Variants of an antibody Fv against sulfiredoxin

The target is sulfiredoxin from Schizosaccharomyces pombe.

Target sequence: MTSIHTGSNNNIVELDMSELIRPIPPVLDMNKVNSMMETMTGKTPPASCGLTSEDLEAGELPPVDVLTFKKSGKPYYFAFGGCHRLRAHDEAGRKKVRCKLVNCSPNTLRLYLGASANKFLDSD

Starting Fv (VH then VL, each numbered sequentially from its own first residue): VH: EVQLVQSGAEVKKPGSSVKVSCKASGYTSIFYIIHWVRQAPGQGLEWIGEISPFDGSTKYNQKFKDRATLTVDKSTSTAYMELSSLRSEDTAVYYCARGRGYAYKTPLEVWGQGTLVTVSS VL: DIQMTQSPSSVSASVGDRVTITCKASQSISHYLAWYQQKPGKSPKLLIYKTDIRASGVPSRFSDSGSGTDFTLTISSLQPEDFATYFCQQFRGKPWTFGGGTKVEIK

The two are predicted to dock like this:
């Protein structure tokens, strides 16, 4: 699925893996997961297609894109992608993950969640 | 308060079906997978399967795949477990449970109160 | 399926005792293990998972250790409220599977 929200300021933070809402079940290629784990342990420098090398260090993976949405002052963190990186972090025993936070609108959230977004957006 | 509230105890005859409900409250239910686990009297726990309220996708323990059906009603935040072709060995307390974090790979933090299903002639 | 072998099946102990419960997986489950406490007539309660993450409100006398196939739950000083049945569960691979349980009884 292509990103529908671009151009927001880059805000890279570490979040606990438990804070991420992941409503879409992943389809995983375990060879990719294992390769990412090797990068995280420092055995292989990050391989990046479309990322600049000055943004990555050995032992790091690219940050996971995370859509943020505030509801009644409470932030919600949605990860609709990054399933291989998230699995690699979990397999490596990491509790935190680097995330690129992108604010999202209600309409963007509806695009990702479909009709399910209406119950979330309309409750309270 | 985060809660899962299940339907009441049932007594069933062999060969019939049972449908247990599990109503979620105190959190946004579409973001968390609901798991079903049973426990025969005086025995251990057995995972039946899971359902994502987001898209209705399911995964079953192969032991139950021909007899168990998991569904959700998003409008009422209620998950259902139906078990058909009941036998006496299906007598158990049936639990629904929700994970702690990620929707698909977490330990089970929030449990319903359990529903006793008794299958007897 | 990943089989979880839990021992002992029961232990008689006194308040203040150190209690150790073991759980062995039939294949590596990495760190994907959870421990539950269950009192009669009640639902299971999550205690600890991934070897060091305590659920909210779980006392520090509960600890676990292990990785791969061999895991241990330790209660460092047994309290009256700790008499219960304890289960391990792997959540590495589906189906999720549970150990057979360890009943901790008052001596």
């Amino acid at each position: 699925m292509t990103s529908i929200h671009t151009g927001s300021n880059n805000n890279i933070v570490e979040l606990d893996m438990s804070e991420l809402i992941r409503p879409i079940p992943p389809v995983l290629d375990m060879n990719k997961v294992n390769s990412m784990m090797e990068t995280m342990t420092g055995k292989t420098p990050p391989a990046s297609c479309g990322l600049t090398s000055e943004d990555l260090e050995a032992g790091e993976l690219p940050p996971v894109d995370v859509l943020t949405f505030k509801k009644s002052g409470k932030p919600y963190y949605f990860a609709f992608g990054g399933c291989h990186r998230l699995r690699a972090h979990d397999e490596a025993g990491r509790k935190k993950v680097r995330c690129k936070l992108v604010n999202c609108s209600p309409n963007t959230l509806r695009l990702y969640l479909g009709a399910s977004a209406n119950k979330f957006l309309d409750s309270d | 308060e985060v809660q899962l509230v299940q339907s009441g105890a049932e007594v069933k005859k062999p060969g019939s079906s049972v449908k247990v409900s599990c109503k979620a409250s105190g959190y946004t239910s579409i973001f968390y997978i609901i798991h079903w686990v049973r426990q025969a009297p005086g025995q251990g726990l057995e995972w039946i399967g899971e359902i994502s309220p987001f898209d209705g996708s399911t995964k079953y323990n192969q032991k139950f795949k021909d007899r168990a059906t998991l569904t959700v009603d998003k409008s009422t935040s209620t998950a259902y477990m139906e078990l058909s072709s009941l036998r006496s060995e299906d007598t158990a307390v049936y639990y629904c449970a929700r994970g702690r974090g990620y929707a698909y790979k977490t330990p089970l933090e929030v449990w319903g109160q359990g529903t006793l299903v008794t299958v007897s002639s | 399926d990943i089989q979880m072998t839990q021992s002992p099946s029961s232990v008689s102990a006194s308040v203040g005792d150190r209690v150790t419960i073991t759980c062995k997986a039939s294949q590596s489950i990495s760190h994907y293990l959870a421990w539950y406490q269950q009192k009669p007539g009640k639902s299971p309660k999550l205690l600890i998972y991934k070897t060091d993450i305590r659920a909210s409100g779980v006392p520090s006398r509960f600890s676990d250790s292990g990785s791969g196939t061999d895991f241990t739950l330790t209660i460092s000083s047994l309290q009256p409220e700790d008499f219960a049945t304890y289960f391990c569960q792997q959540f590495r691979g589906k189906p999720w599977t549970f150990g057979g349980g360890t009943k901790v009884e008052i001596k």

All structures and effects described here come from computation, and none has been measured in an experiment.

The first mutant combines VH p.Phe54Leu/p.Tyr102Thr/p.Leu108Pro with VL p.Tyr32Phe and is predicted to bind worse than its parent sequence, the starting Fv. In the parent, VH Phe54 lies against target Pro23, Ile24, Leu113 and Ser116, VH Tyr102 against target Leu20 and Arg22, and VL Tyr32 against target Asp90 and Glu91. VH Leu108 makes no lasting contact. The mutant cannot be placed reliably on the target, and no single change can be blamed.

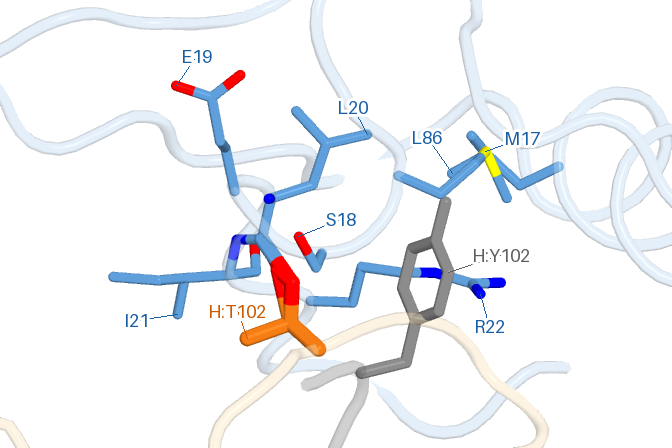
VH p.Tyr102Thr, with the old side chain in gray, the new one in orange and target residues, including Leu20 and Arg22, in blue. The close-ups each come from a single predicted structure, whose polar contacts are dashed; a bond that most other predictions lack is treated as absent in the text.

On its own, VL p.Tyr32Phe is also predicted to bind worse. The tyrosine, in CDR-L1, hydrogen-bonds to the backbone of target Asp90 and Glu91. Phenylalanine keeps the ring but lacks the hydroxyl, so those bonds may matter in this background, although there is no dependable model of the mutant to confirm it.

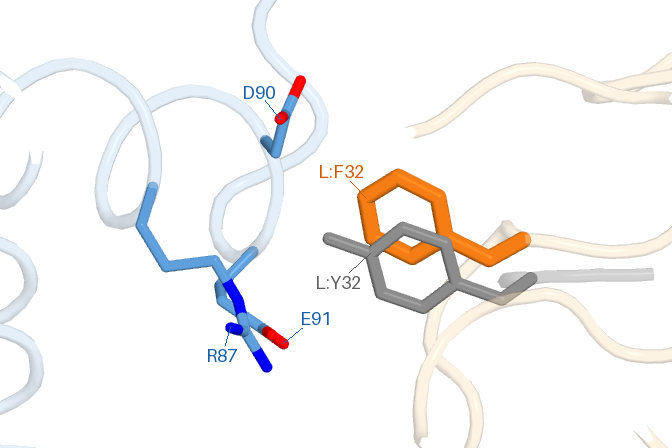
VL p.Tyr32Phe beside target Arg87, Asp90 and Glu91.

Joining VH p.Phe54Leu/p.Tyr102Thr/p.Tyr104Ala to VL p.Tyr32Phe again gives worse predicted binding. VH Tyr104, in CDR-H3, hydrogen-bonds to target Arg22 and rests against it and Pro26. Alanine has neither the reach nor the hydroxyl, but the new pose is uncertain and its effect cannot be separated from the others.

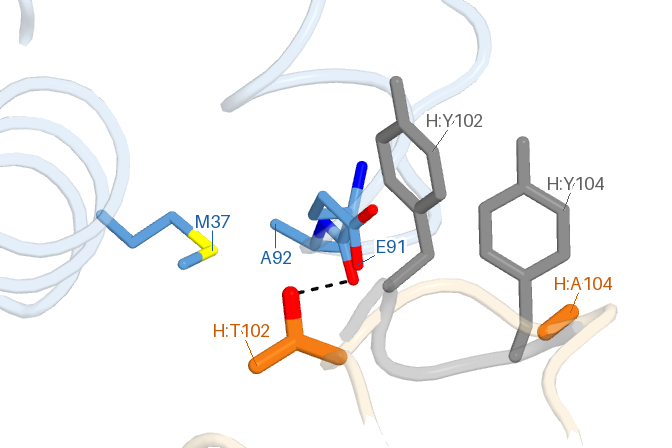
VH p.Tyr102Thr/p.Tyr104Ala, with the parent overlaid on the mutant pose, and target Met37, Glu91 and Ala92.

VL p.Arg92His, in CDR-L3, probably binds worse according to the prediction. The arginine forms a salt bridge with target Glu91 while sitting near the like charge of target Arg87. A shorter, mostly neutral histidine would be expected to lessen both attraction and repulsion, but its actual contacts are unresolved.

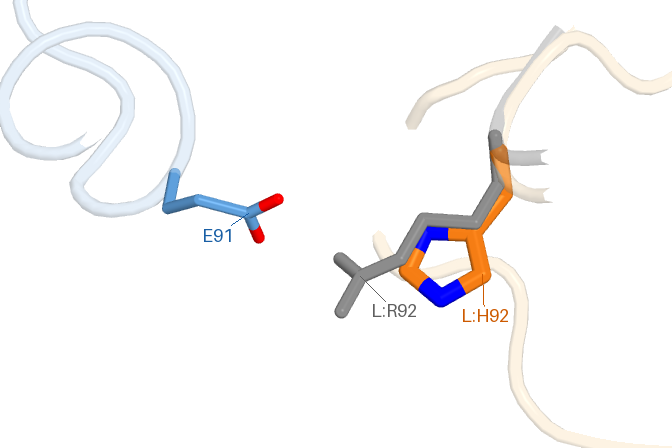
VL p.Arg92His and target Glu91.

With VH p.Pro53Leu/p.Phe54Leu/p.Tyr102Ser/p.Ala103Phe, predicted binding is about the same. VH residue 53 has no stable contact before or after, and VH Leu54 keeps only target Pro23 among the phenylalanine's partners. Meanwhile VH Ser102 touches target Ile21 and hydrogen-bonds to the Arg22 backbone, and VH Phe103 covers target Met17, Ser18 and Arg22, where alanine only grazes Arg22. Gains in CDR-H3 may offset losses in CDR-H2. The starting Fv remains the parent sequence.

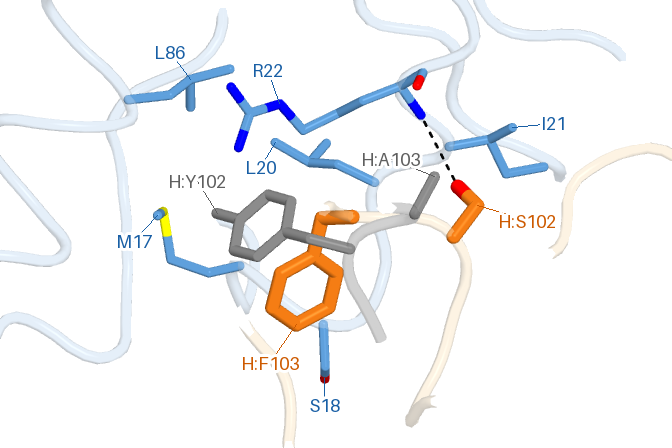
VH p.Tyr102Ser/p.Ala103Phe near target Met17, Ser18, Ile21 and Arg22.

The CDR-H2 mutant VH p.Phe54Leu/p.Asp55Tyr is predicted to bind better and becomes the parent sequence. Whereas VH Asp55 only brushes target Pro25, the tyrosine lies against target Pro23 and Ile24. VH Leu54 gives up target Ile24 and Leu113 but retains Pro23 and Ser116, adding a hydrogen bond from its own backbone to that serine. An aromatic ring plausibly suits this nonpolar loop better than a carboxylate does, though neither change is tested alone.

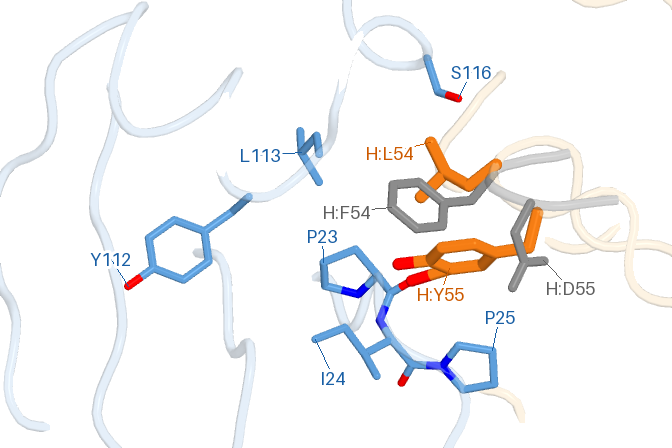
VH p.Phe54Leu/p.Asp55Tyr with target Pro23, Ile24, Pro25, Leu113 and Ser116.

Against this new parent, VL p.Arg92Gly is predicted to bind worse. The salt bridge to target Glu91 disappears, and VL Tyr32 no longer rests on target Asp90. New hydrogen bonds, from VL Ser30 to target Glu91 and from VL Tyr32 to target Arg87, apparently do not compensate. The cost may come from the added flexibility of glycine as well as from the missing contacts.

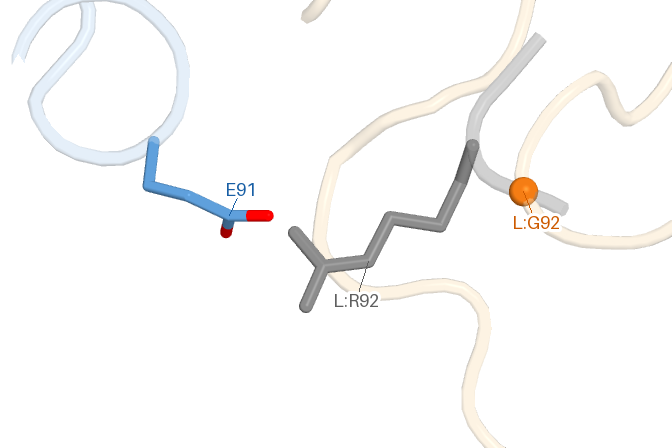
VL p.Arg92Gly and target Glu91.

Pairing VH p.Tyr55Ala with VL p.Arg92Asn leaves predicted binding essentially unchanged, and the parent sequence is kept. The alanine scarcely reaches target Pro23 and Pro25, and the asparagine has no lasting target contact. The contacts do not explain why these losses are tolerated. The result does suggest that neither the ring at VH 55 nor the salt bridge from VL 92 is indispensable.

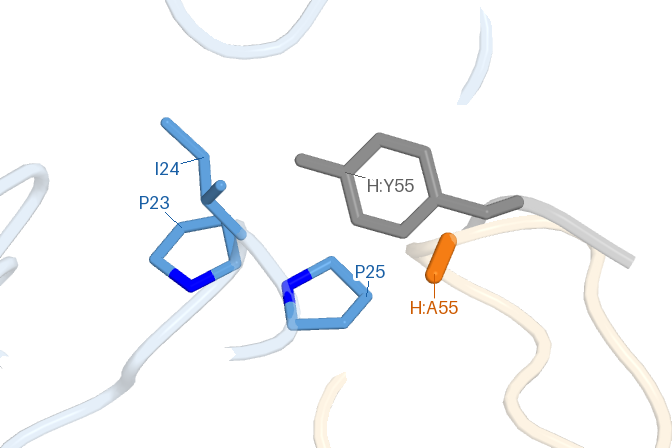
VH p.Tyr55Ala beside target Pro23, Ile24 and Pro25.

A mutant carrying VH p.Tyr55Gln/p.Tyr102Thr and VL p.Tyr32Phe/p.Arg92Tyr is predicted to bind far worse. The VH changes remove two rings that together cover target Glu19, Leu20, Ile21, Pro23 and Ile24. The VL changes remove a hydroxyl and a positive charge that engage target Asp90 and Glu91. Disturbing both patches at once may be the cause, but no trustworthy pose is available to show it.

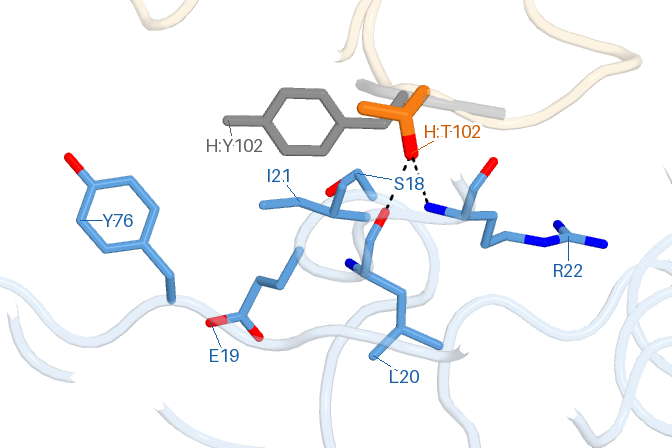
VH p.Tyr102Thr near target Glu19, Leu20, Ile21 and Arg22.

For VH p.Tyr55Trp, predicted binding is probably worse, so the tyrosine stays. Tryptophan remains against target Pro23 and hydrogen-bonds to its backbone, but trades target Ile24 for Leu113, which VH Phe31 no longer touches. The larger ring may fit this space less well. The lost VH Phe31 contact is unlikely to be the whole reason, since the alanine mutant tolerates the same loss.

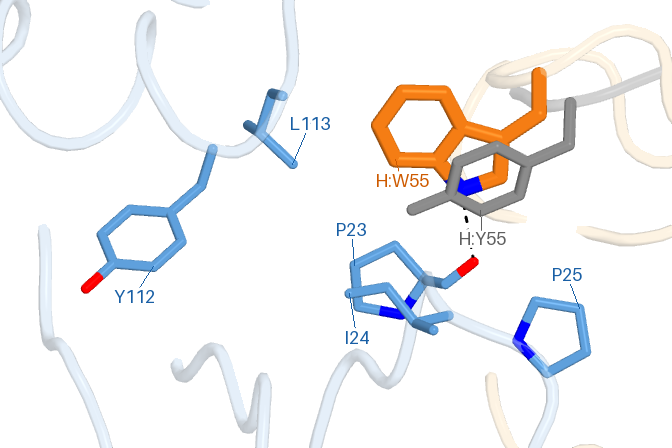
VH p.Tyr55Trp with target Pro23, Ile24, Pro25, Tyr112 and Leu113.

The combination of VH p.Gly101Met/p.Tyr102Thr/p.Lys105Ser and VL p.Tyr32Phe is predicted to bind far better, and all four changes enter the parent sequence. VH Gly101 hardly meets target Ser18, whereas the methionine lies against target Arg22 and Pro23 and pairs backbone to backbone with Arg22. VH Thr102 sits on target Ser18 and Leu20, and the unchanged VH Ala103 gains packing against target Met17 and Leu20 and a main-chain hydrogen bond with Leu20. CDR-H3 thus runs along the target's backbone in the model, although VH Thr28 and Tyr104 lose touch with target Phe120 and Pro26, respectively.

In the same mutant, VH Ser105 replaces a positive charge near target Arg87 and hydrogen-bonds to target Asp90 through both side chain and backbone. VL Phe32 loses the tyrosine's hydrogen bonds but stays against target Asp90 and Glu91. Because VH Thr102 and VL Phe32 also occur in poorer mutants, VH Met101 and Ser105 are plausible contributors, but the gain can only be assigned to the set.

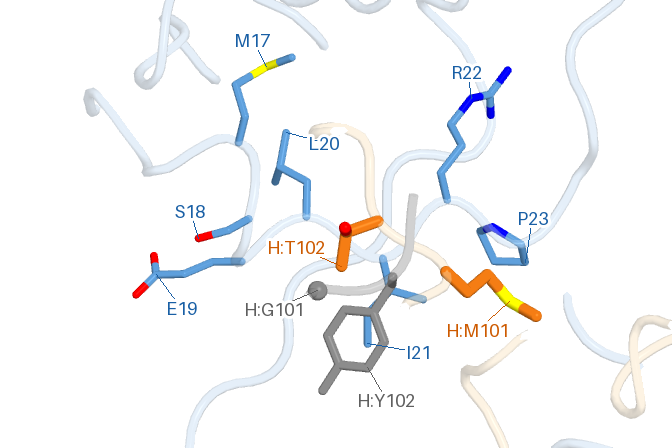
VH p.Gly101Met/p.Tyr102Thr alongside target Met17, Ser18, Leu20, Arg22 and Pro23.

VL p.Phe32His makes little difference to predicted binding and is not carried forward. Histidine stays against target Glu91 and exchanges packing against Asp90 for a hydrogen bond to it. In this background, either a polar or a nonpolar ring seems to serve.

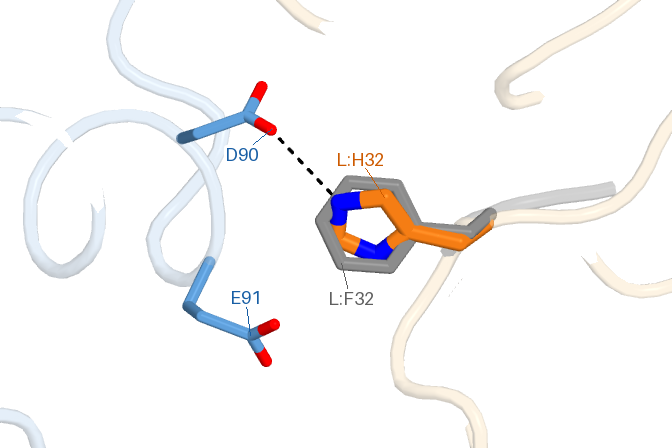
VL p.Phe32His beside target Asp90 and Glu91.

The mutant VH p.Thr102Trp is predicted to bind slightly worse. The tryptophan leaves target Ser18 and Leu20 for the stretch from Pro23 to Pro26. VH Met101 loses its backbone pairing with target Arg22, VH Ala103 its contact with target Met17, and VH Tyr55 a hydrogen bond to the backbone of target Tyr112. The bulky ring may shift CDR-H3, with new CDR-H1 contacts softening the cost.

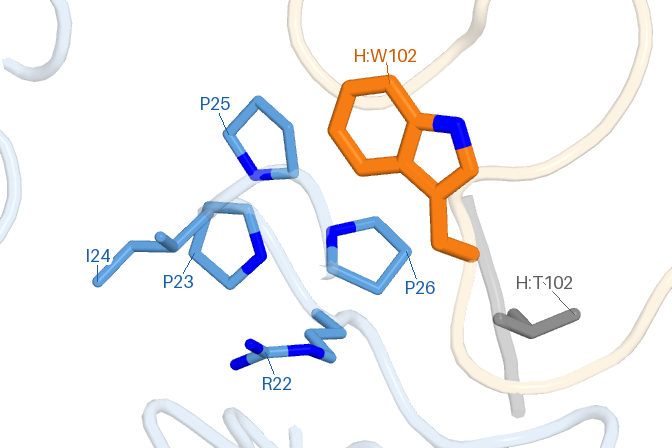
VH p.Thr102Trp, with the parent overlaid on the mutant pose, and target Arg22 through Pro26.

With VH p.Tyr104Glu, the Fv is predicted to bind slightly better, and the change is kept. Glutamate preserves the main-chain hydrogen bond with target Met17 and the packing against Met17 and Ser18, while giving up contact with Lys95. A negative charge may suit the neighborhood of that lysine, but no salt bridge appears, so the contacts leave this small gain unexplained.

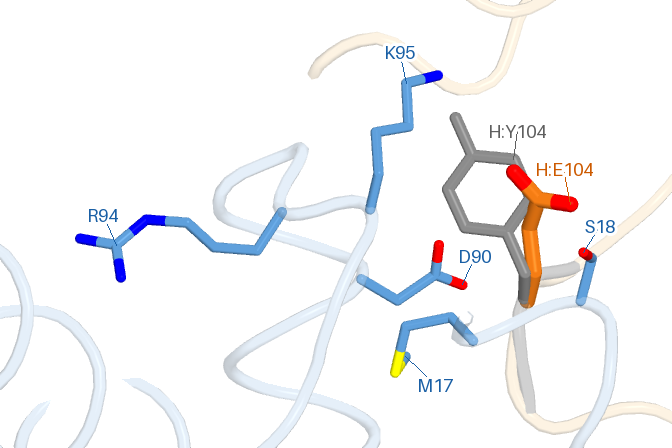
VH p.Tyr104Glu near target Met17, Ser18, Arg94 and Lys95.

The best design overall carries VH p.Phe54Leu/p.Asp55Tyr/p.Gly101Met/p.Tyr102Thr/p.Tyr104Glu/p.Lys105Ser and VL p.Tyr32Phe. It is predicted to bind far better than the starting Fv, and its interface is modelled with confidence.

Final Fv: VH: EVQLVQSGAEVKKPGSSVKVSCKASGYTSIFYIIHWVRQAPGQGLEWIGEISPLYGSTKYNQKFKDRATLTVDKSTSTAYMELSSLRSEDTAVYYCARGRMTAESTPLEVWGQGTLVTVSS VL: DIQMTQSPSSVSASVGDRVTITCKASQSISHFLAWYQQKPGKSPKLLIYKTDIRASGVPSRFSDSGSGTDFTLTISSLQPEDFATYFCQQFRGKPWTFGGGTKVEIK

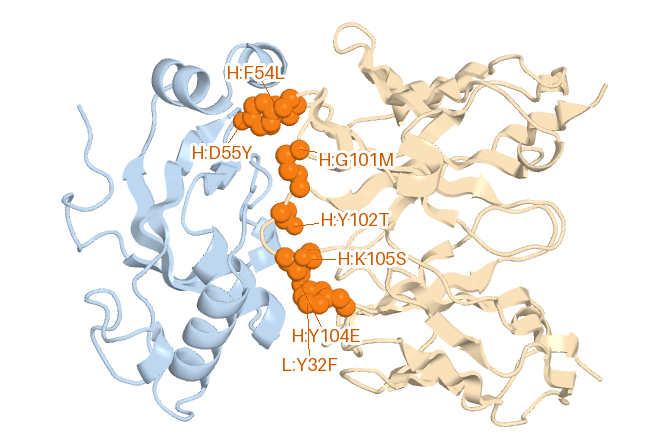
The final complex, with the target in pale blue, the Fv in pale orange and side chains that differ from the start as orange spheres.

The predictions favor a CDR-H3 whose backbone pairs with target Met17, Leu20 and Arg22, with methionine at VH 101, a compact residue at VH 102 and, marginally, glutamate at VH 104. At VH 105 they point to a small hydrogen-bonding side chain facing target Asp90 in place of a positive charge near Arg87. Nonpolar and aromatic residues carry the adjoining surface: VH Ile30 and Phe31 around target Phe120, and VH Leu54 and Tyr55 around target Pro23. On the VL side, the favored model has a ring at position 32 against target Asp90 and Glu91, with salt bridges from VL Lys50, Asp52 and Arg92 to target Asp90, Lys95 and Glu91, respectively. The predictions argue against glycine and probably histidine at VL 92, mildly against tryptophan at VH 102 and probably against it at VH 55, and against removing the VL Tyr32 hydroxyl while CDR-H3 keeps its starting sequence.